An isoleucine on a strand of the target, an ASCH domain-containing protein from unclassified Caudoviricetes, lies at the heart of this site. A 76-residue minibinder rests its second helix against that isoleucine and pairs a strand with its backbone.

Target: MQRIRLKGDHFDKVLRGAGAVIRISKKTPDLGEAVLWCENVPPYEVKVIIDRITILPWETLNPYDIGKTGFKGTGILREALENFYDIKIKPRQTVRMIEFFKDEDNDG

Starting binder: QEAEEVAELLRELARLDLSNFSDVQRDQEDLIRRSVAAGRLSAAEGRALLAQVAAGGPDSRLEIPLSSERARRRRQ

Predicted starting complex, target first:
């Protein structure tokens, strides 16, 4: 099962109800089952079903996309991604918006 | 029949000339191809999405959803 590491602030947003993350990686994840994880934030792991992946240039992200991630603005998200990946995001940078819902059967 | 349609599509994609695709379009094609091969998209869904990749150009966005056929099977 694929595992997607999130930084603590990103993971906390998922715990609070965010339904998307935005990644800049060498490989797009697969649709279907995944684990989102963060080593520092309980419960450390969340099982999800990835039910949509949107592939787009950074410059085409809109406020609705940003809102799905729980980030309050494009600038805050940009800074978080640049620090996490140690890069500078160019306008045509390919990004992936990974949408999911939690698999809550395991919490019962 | 679906297996034959998947095999035919994957053969077509193996011959597809990607030299004119942007980085975004190449990533879109790659996910669609992998998703059809893994059964997460039907061949028909894959073909429709690939037509959108070709039409969309370098600045387009493409939403690639988990197959409705797979979701329907789980619901019964």
């Amino acid at each position: 099962m694929q595992r997607i590491r999130l930084k603590g602030d990103h993971f906390d947003k998922v715990l609070r109800g965010a339904g998307a993350v935005i990644r800049i990686s060498k490989k797009t994840p697969d649709l279907g089952e995944a684990v989102l994880w963060c080593e520092n934030v309980p419960p450390y792991e969340v099982k999800v079903i990835i039910d949509r992946i949107t592939i787009l240039p950074w410059e085409t992200l809109n406020p609705y996309d940003i809102g799905k991630t729980g980030f309050k603005g494009t600038g805050i998200l940009r800074e978080a991604l640049e620090n996490f990946y140690d890069i500078k995001i160019k306008p045509r940078q390919t990004v992936r918006m990974i949408e999911f819902f939690k698999d809550e059967d395991n919490d019962g | 029949q679906e297996a034959e349609e998947v095999a035919e599509l994957l053969r077509e994609l193996a011959r597809l000339d990607l030299s004119n695709f942007s980085d975004v379009q190449r990533d879109q094609e790659d996910l669609i191809r992998r998703s059809v091969a893994a059964g997460r998209l039907s061949a028909a869904e894959g073909r429709a999405l690939l037509a959108q990749v070709a039409a969309g150009g370098p600045d387009s966005r493409l939403e690639i959803p988990l197959s409705s056929e797979r979701a329907r099977r789980r619901r019964q």

The isoleucine is target Ile55. Every swap is made in the binder, and each mutant is compared with the reference, the best design so far. All structures and outcomes here are computed rather than measured, and real binding may differ.

## Mutant 1

Q: Judge threonine in place of Asp27, tyrosine in place of Arg40 and valine in place of Ile64: does predicted binding drop?

A: No, predicted binding climbs. On the second helix, Thr27 gives up a salt bridge to target Arg96, keeps target Ile55 and adds packing on target Thr94, to which binder Asp23 now hydrogen-bonds. The other swaps preserve their contacts. A closer helix fit may help, though no swap is isolated. All three enter the reference.

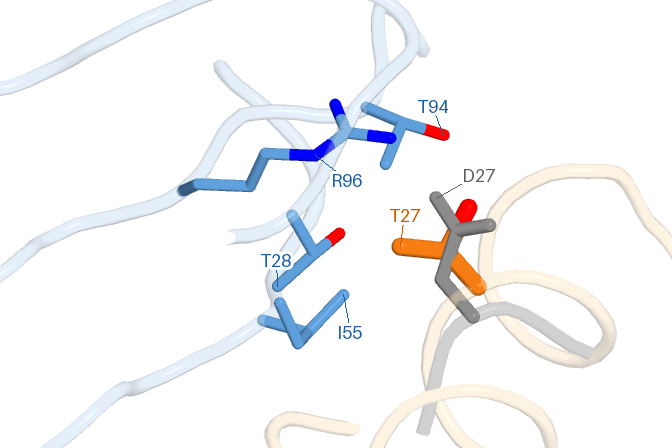
Threonine in place of Asp27 near target Thr28, Ile55, Thr94 and Arg96, with the old side chain gray, the new one orange and the target blue. Throughout, dashed lines are the polar contacts of just the one model drawn; some don't hold up in repeat predictions, and the text doesn't count them.

## Mutant 2

Q: Would weaker binding be expected with tyrosine in place of Val64 and methionine in place of Leu66?

A: Yes, far weaker binding is predicted. Tyr64 keeps its strand pairing with target Ile53 and adds packing there. In the following loop, however, Met66 loses leucine's hold on target Leu31 and Asp51, including a backbone hydrogen bond, so the strand's end may have come loose.

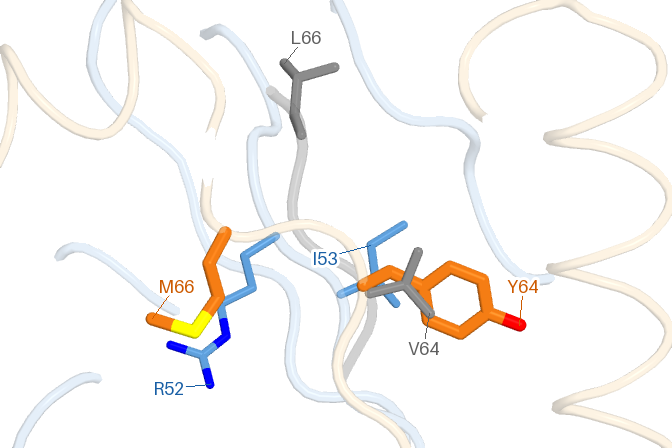
Tyrosine in place of Val64 and methionine in place of Leu66, with target Arg52 and Ile53 and the old binder laid onto the new pose.

## Mutant 3

Q: Should we worry about histidine in place of Tyr40, alanine in place of Asp59 and glutamine in place of Glu63?

A: No, predicted binding seems undisturbed. His40 still holds target Leu31, while loop position 59 and strand position 63 lose salt bridges to target Arg92 and Arg52, respectively. Those bridges may be worth little. The reference stands.

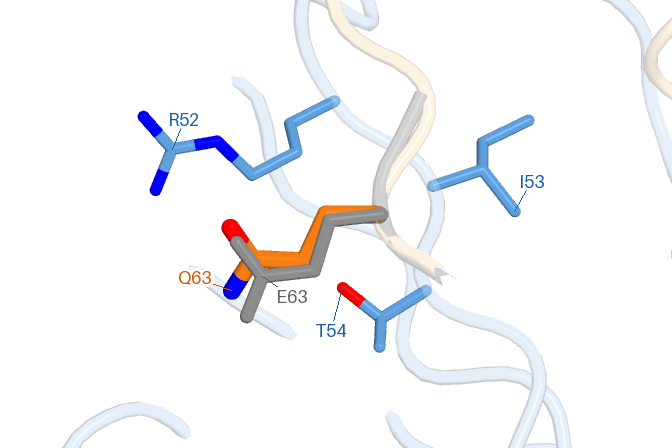
Glutamine in place of Glu63 beside target Arg52, Ile53 and Thr54.

## Mutant 4

Q: Is this binder improved by arginine in place of Asp59 and threonine in place of Glu63?

A: It appears so in the prediction. Threonine, whose branched shape suits strands, trades the salt bridge to target Arg52 for packing and hydrogen-bonds to target Thr54. Arg59 lies against target Arg92 despite their like charges, and binder Arg61 gains a bond to the backbone of target Thr60. Either swap could be responsible, and both are kept.

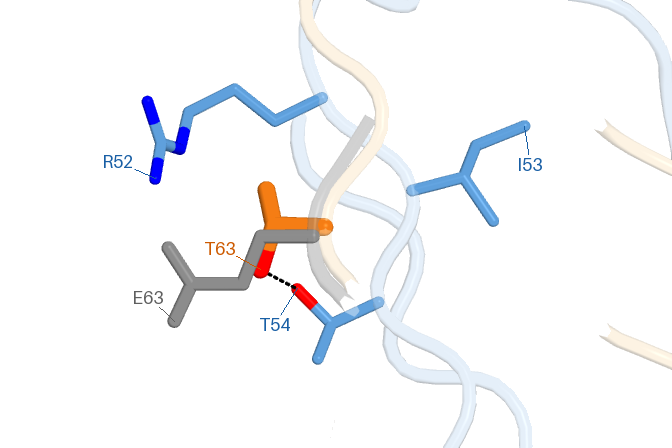
Threonine in place of Glu63 beside target Arg52, Ile53 and Thr54.

## Mutant 5

Q: Would leucine in place of Glu2, glycine in place of Gln28 and tyrosine in place of Thr63 hurt binding?

A: Yes, they are predicted to hurt badly. Gly28 loses glutamine's hydrogen bond to the backbone of target Ile55 and most of its packing, and glycine may also loosen the helix. Tyr63 loses the bond to target Thr54 and contact with target Arg52. Position 2, on the first helix, stays off the interface.

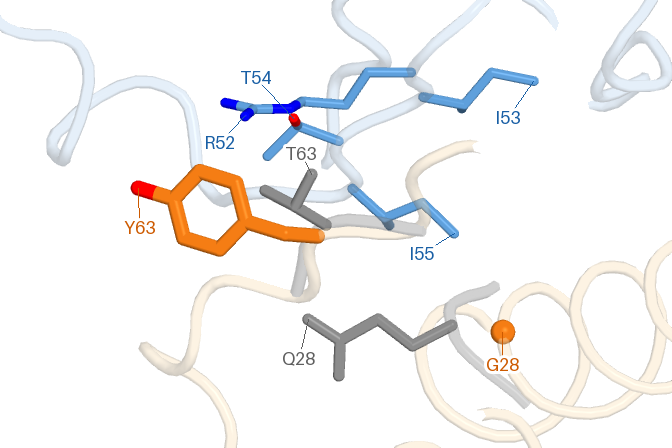
Glycine in place of Gln28 and tyrosine in place of Thr63 along target Arg52 to Ile55.

## Mutant 6

Q: Judge glycine in place of Arg74: does modelled binding drop?

A: No, predicted binding holds steady. This tail residue loses a salt bridge to target Glu33 and packing on target Ile49, and now only grazes target Phe101. Those contacts seem dispensable, but the reference keeps arginine.

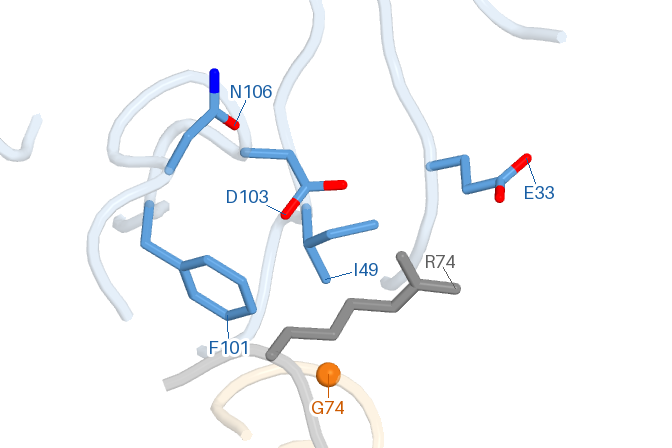
Glycine in place of Arg74 near target Glu33, Ile49 and Phe101.

## Mutant 7

Q: Would weaker binding be predicted with arginine in place of Gln28 and glutamate in place of Arg73?

A: Yes, much weaker binding is expected. Arg28 retains glutamine's contacts with target Ile55, and tail position 73 loses only a faint touch on target Asn106. Elsewhere, binder Val24, Thr27 and Arg61 each lose some packing, so the longer, charged side chain may unsettle the fit.

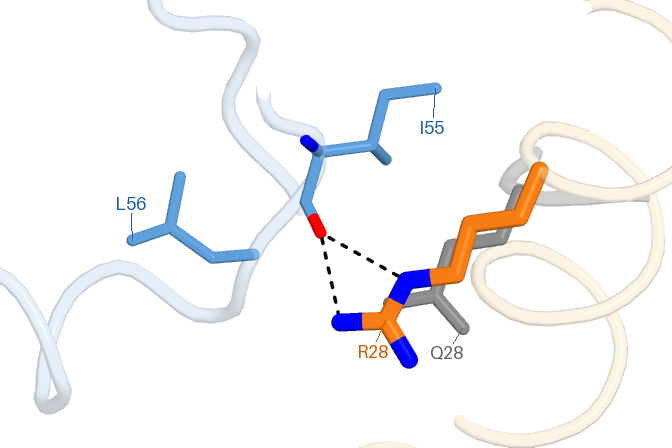
Arginine in place of Gln28 beside target Ile55 and Leu56.

## Mutant 8

Q: Should we fear that lysine in place of Tyr40 wrecks binding?

A: No, it is predicted to enhance it. Both loop residues lie against target Leu31 and hydrogen-bond to its backbone, so the contacts do not explain the gain. Lys40 joins the reference.

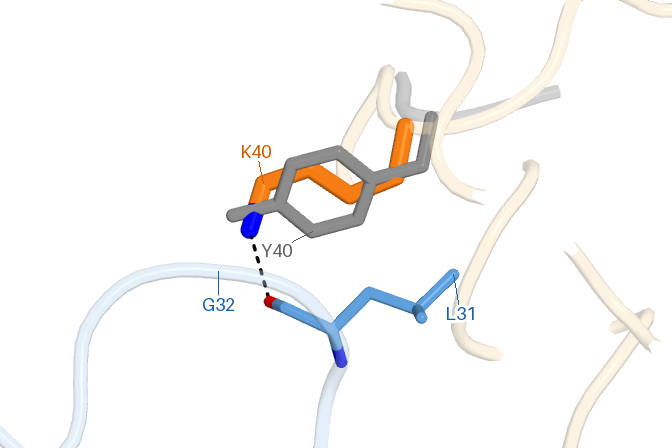
Lysine in place of Tyr40 beside target Leu31 and Gly32.

## Mutant 9

Q: Is this binder improved by glutamate in place of Thr27 and serine in place of Leu66?

A: It appears not; predicted binding worsens. Glu27 bonds to target Thr28 and Arg96, but both it and binder Asp23 let go of target Thr94. Ser66 keeps the backbone bond to target Asp51 without leucine's packing there or on target Leu31. The new polar contacts apparently cannot cover these losses.

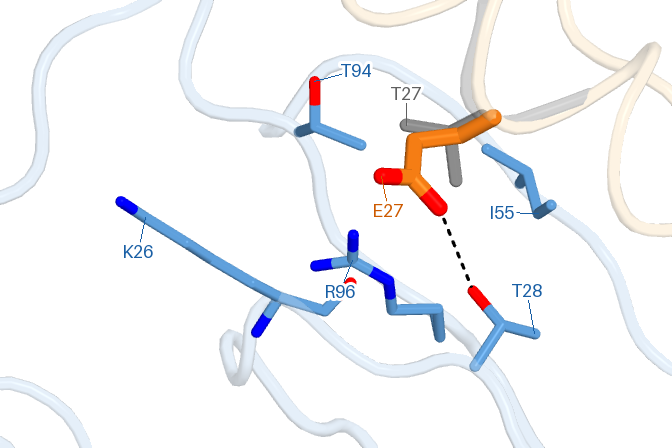
Glutamate in place of Thr27 near target Thr28, Ile55, Thr94 and Arg96.

## Mutant 10

Q: Would histidine in place of Glu29 and threonine in place of Ser68 hurt how this binder sticks?

A: No, the prediction shows no real effect. Neither helix position 29 nor loop position 68 has a lasting target contact before or after. The reference is unchanged.

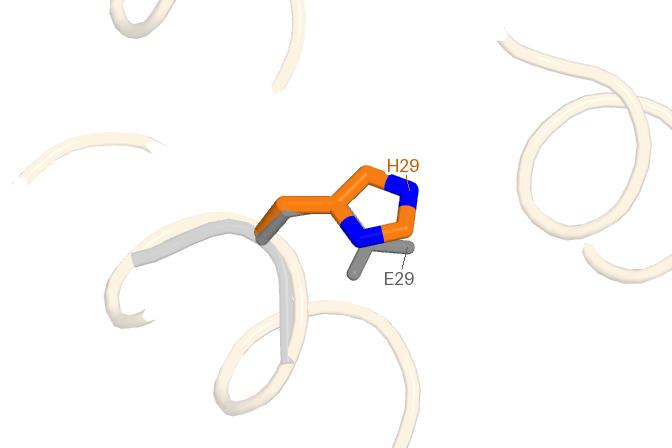
Histidine in place of Glu29, with no target residue close enough to draw.

## Mutant 11

Q: Judge glutamate in place of Asp23 and alanine in place of Arg72: does predicted binding drop?

A: No, modelled binding stays level. On the helix, Glu23 replaces a hydrogen bond to target Thr94 with packing, perhaps an even trade, while tail position 72 remains free of the target. Neither swap is kept.

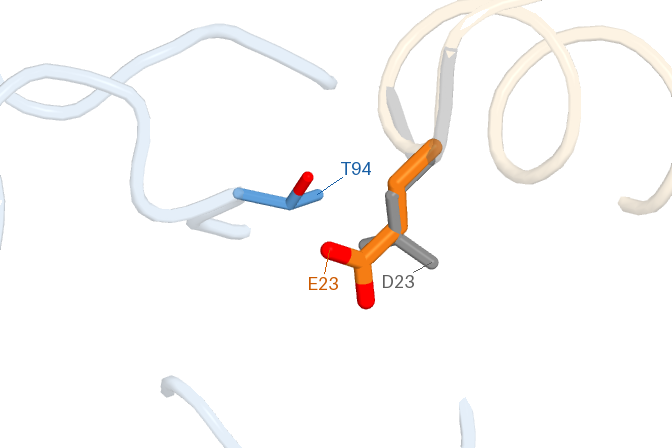
Glutamate in place of Asp23 beside target Thr94.

## Mutant 12

Q: Would poorer binding be predicted with tyrosine in place of both Leu31 and Arg61?

A: Yes, poorer binding is expected. On the helix, Tyr31 keeps leucine's packing and bonds to the backbone of target Pro29, but binder Arg34 loses target Thr28 and Asp30, possibly through crowding. In the loop, Tyr61 exchanges a salt bridge to target Asp65 for a hydrogen bond. Either could carry the cost.

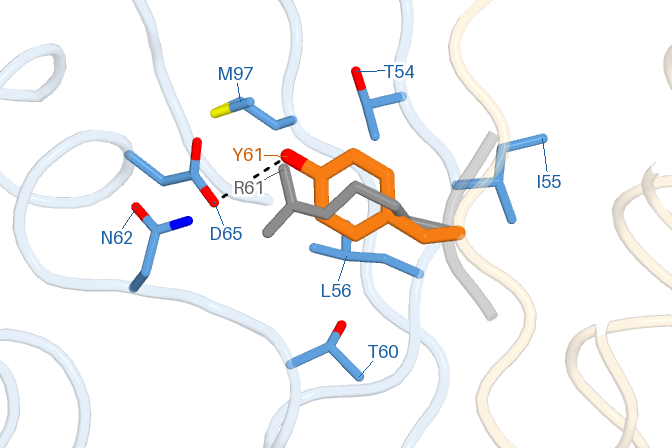
Tyrosine in place of Arg61 near target Thr54, Leu56 and Asp65.

## Mutant 13

Q: Should we worry about glutamate in place of Thr27, glutamine in place of Thr63 and valine in place of Leu66?

A: Yes, binding is predicted to worsen sharply. Glu27 again gains target Thr28 and Arg96 at the expense of target Thr94. Gln63 lacks the hydrogen bond to target Thr54, and the shorter Val66 misses target Leu31. The losses may add up.

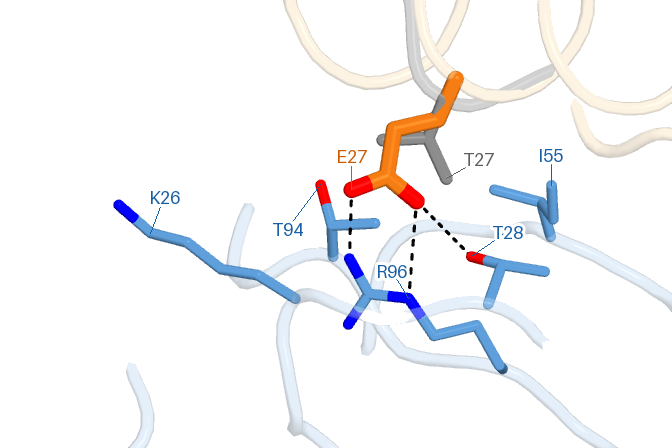
Glutamate in place of Thr27 among target Lys26, Thr28, Ile55, Thr94 and Arg96.

## Mutant 14

Q: Is this binder improved by aspartate in place of Glu45?

A: It appears not; computed binding is about the same. The swap preserves the charge at a third-helix position that has no stable target contact either way. The reference stands.

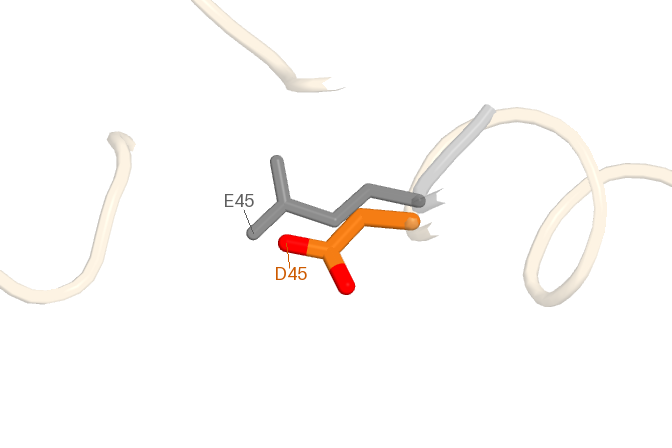
Aspartate in place of Glu45, with no target residue close enough to draw.

## Mutant 15

Q: Would isoleucine in place of Val24 and arginine in place of Gln28 hurt binding?

A: Yes, they are predicted to hurt. Ile24 loses valine's packing on target Leu56 and its backbone bond to target Thr94. Arg28 again keeps target Ile55 while binder Thr27 slips off target Thr94, suggesting that this helix face takes extra bulk poorly here.

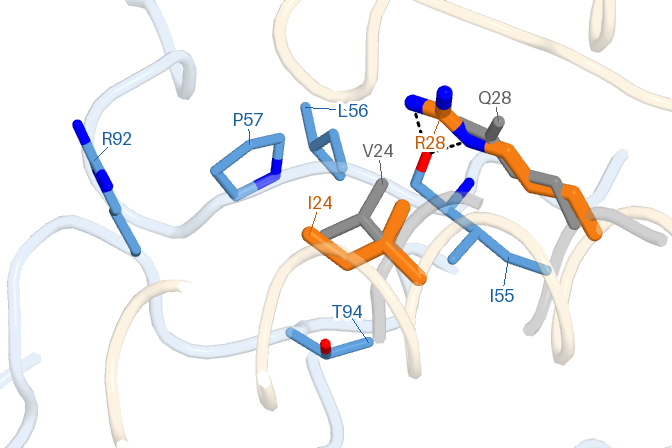
Isoleucine in place of Val24 and arginine in place of Gln28 near target Ile55, Leu56, Pro57 and Thr94.

## Mutant 16

Q: Judge alanine in place of Ser22, threonine in place of Ser68 and alanine in place of Arg72: does computed binding drop?

A: Yes, predicted binding drops steeply. None of these loop positions holds the target before or after, yet the pose shifts, and binder Asp23 and Val24 lose contacts with target Thr94. The latter two swaps look harmless in earlier mutants, so suspicion falls on losing Ser22, which may cap the second helix. A combined effect remains possible.

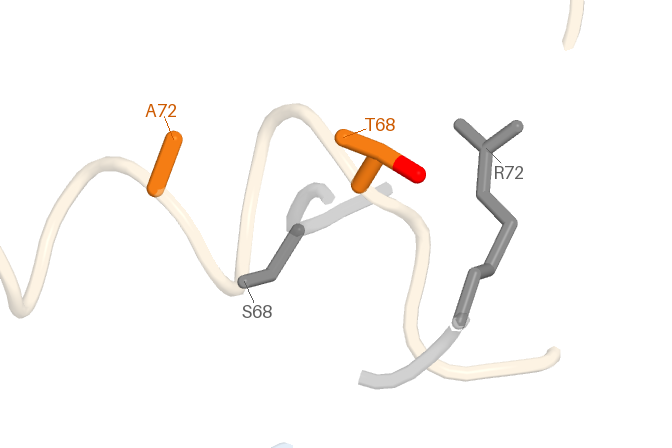
Threonine in place of Ser68 and alanine in place of Arg72, with the old binder laid onto the new pose and no target residue close enough to draw.

## Mutant 17

Q: Would weaker binding be expected with glutamate in place of Asp23 alone?

A: No, comparable binding is predicted. Packing again replaces the hydrogen bond to target Thr94, and binder Arg59 stops packing against target Arg92 at no evident cost. The reference keeps aspartate.

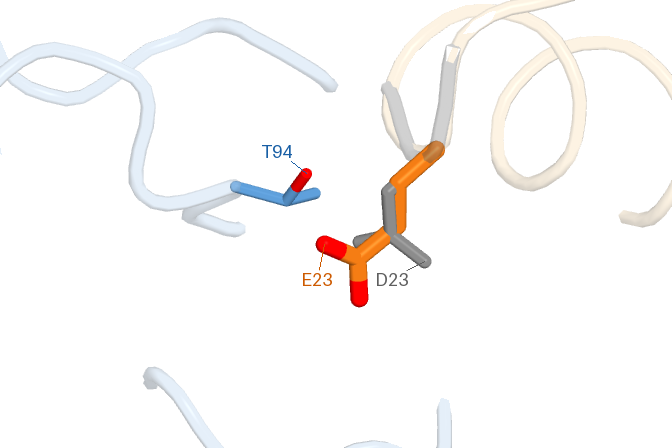
Glutamate in place of Asp23 next to target Thr94.

## What the target wants

The best design is mutant 8, which carries Thr27, Lys40, Arg59, Thr63 and Val64 and is predicted to bind far better than the start.

Final binder: QEAEEVAELLRELARLDLSNFSDVQRTQEDLIRRSVAAGKLSAAEGRALLAQVAAGGPRSRLTVPLSSERARRRRQ

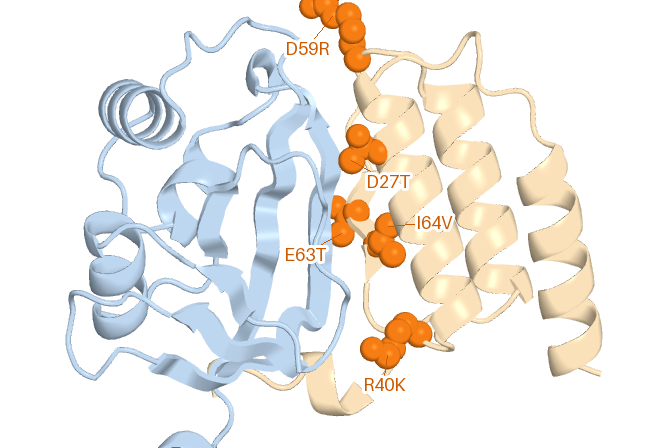
The final complex, with the target pale blue, the binder pale orange and side chains that differ from the start as orange spheres.

The predictions favor a binder whose Leu62, Val64 and Leu66 pair backbone to backbone with target Ile55, Ile53 and Asp51. Along that stretch they prefer threonine at 63, bonding to target Thr54, and leucine at 66, reaching target Leu31.

On the binder's helix, they favor compact Val24 and Thr27 against target Thr94, Gln28 bonding to target Ile55, and a leucine at 31 covering target Ile53 and Ile55. At the edges, binder Arg34 and Arg61 meet target Asp30 and Asp65, and lysine beats tyrosine at binder position 40, the only gain traced to a single swap.

The predictions disfavor mutants with glycine or arginine at binder position 28, glutamate at 27, tyrosine at 31, 61, 63 or 64, or a replacement for Leu66 or Ser22, although each warning comes from combined swaps. Overall, they reward close packing and hydrogen bonds around the target's strand more reliably than extra salt bridges.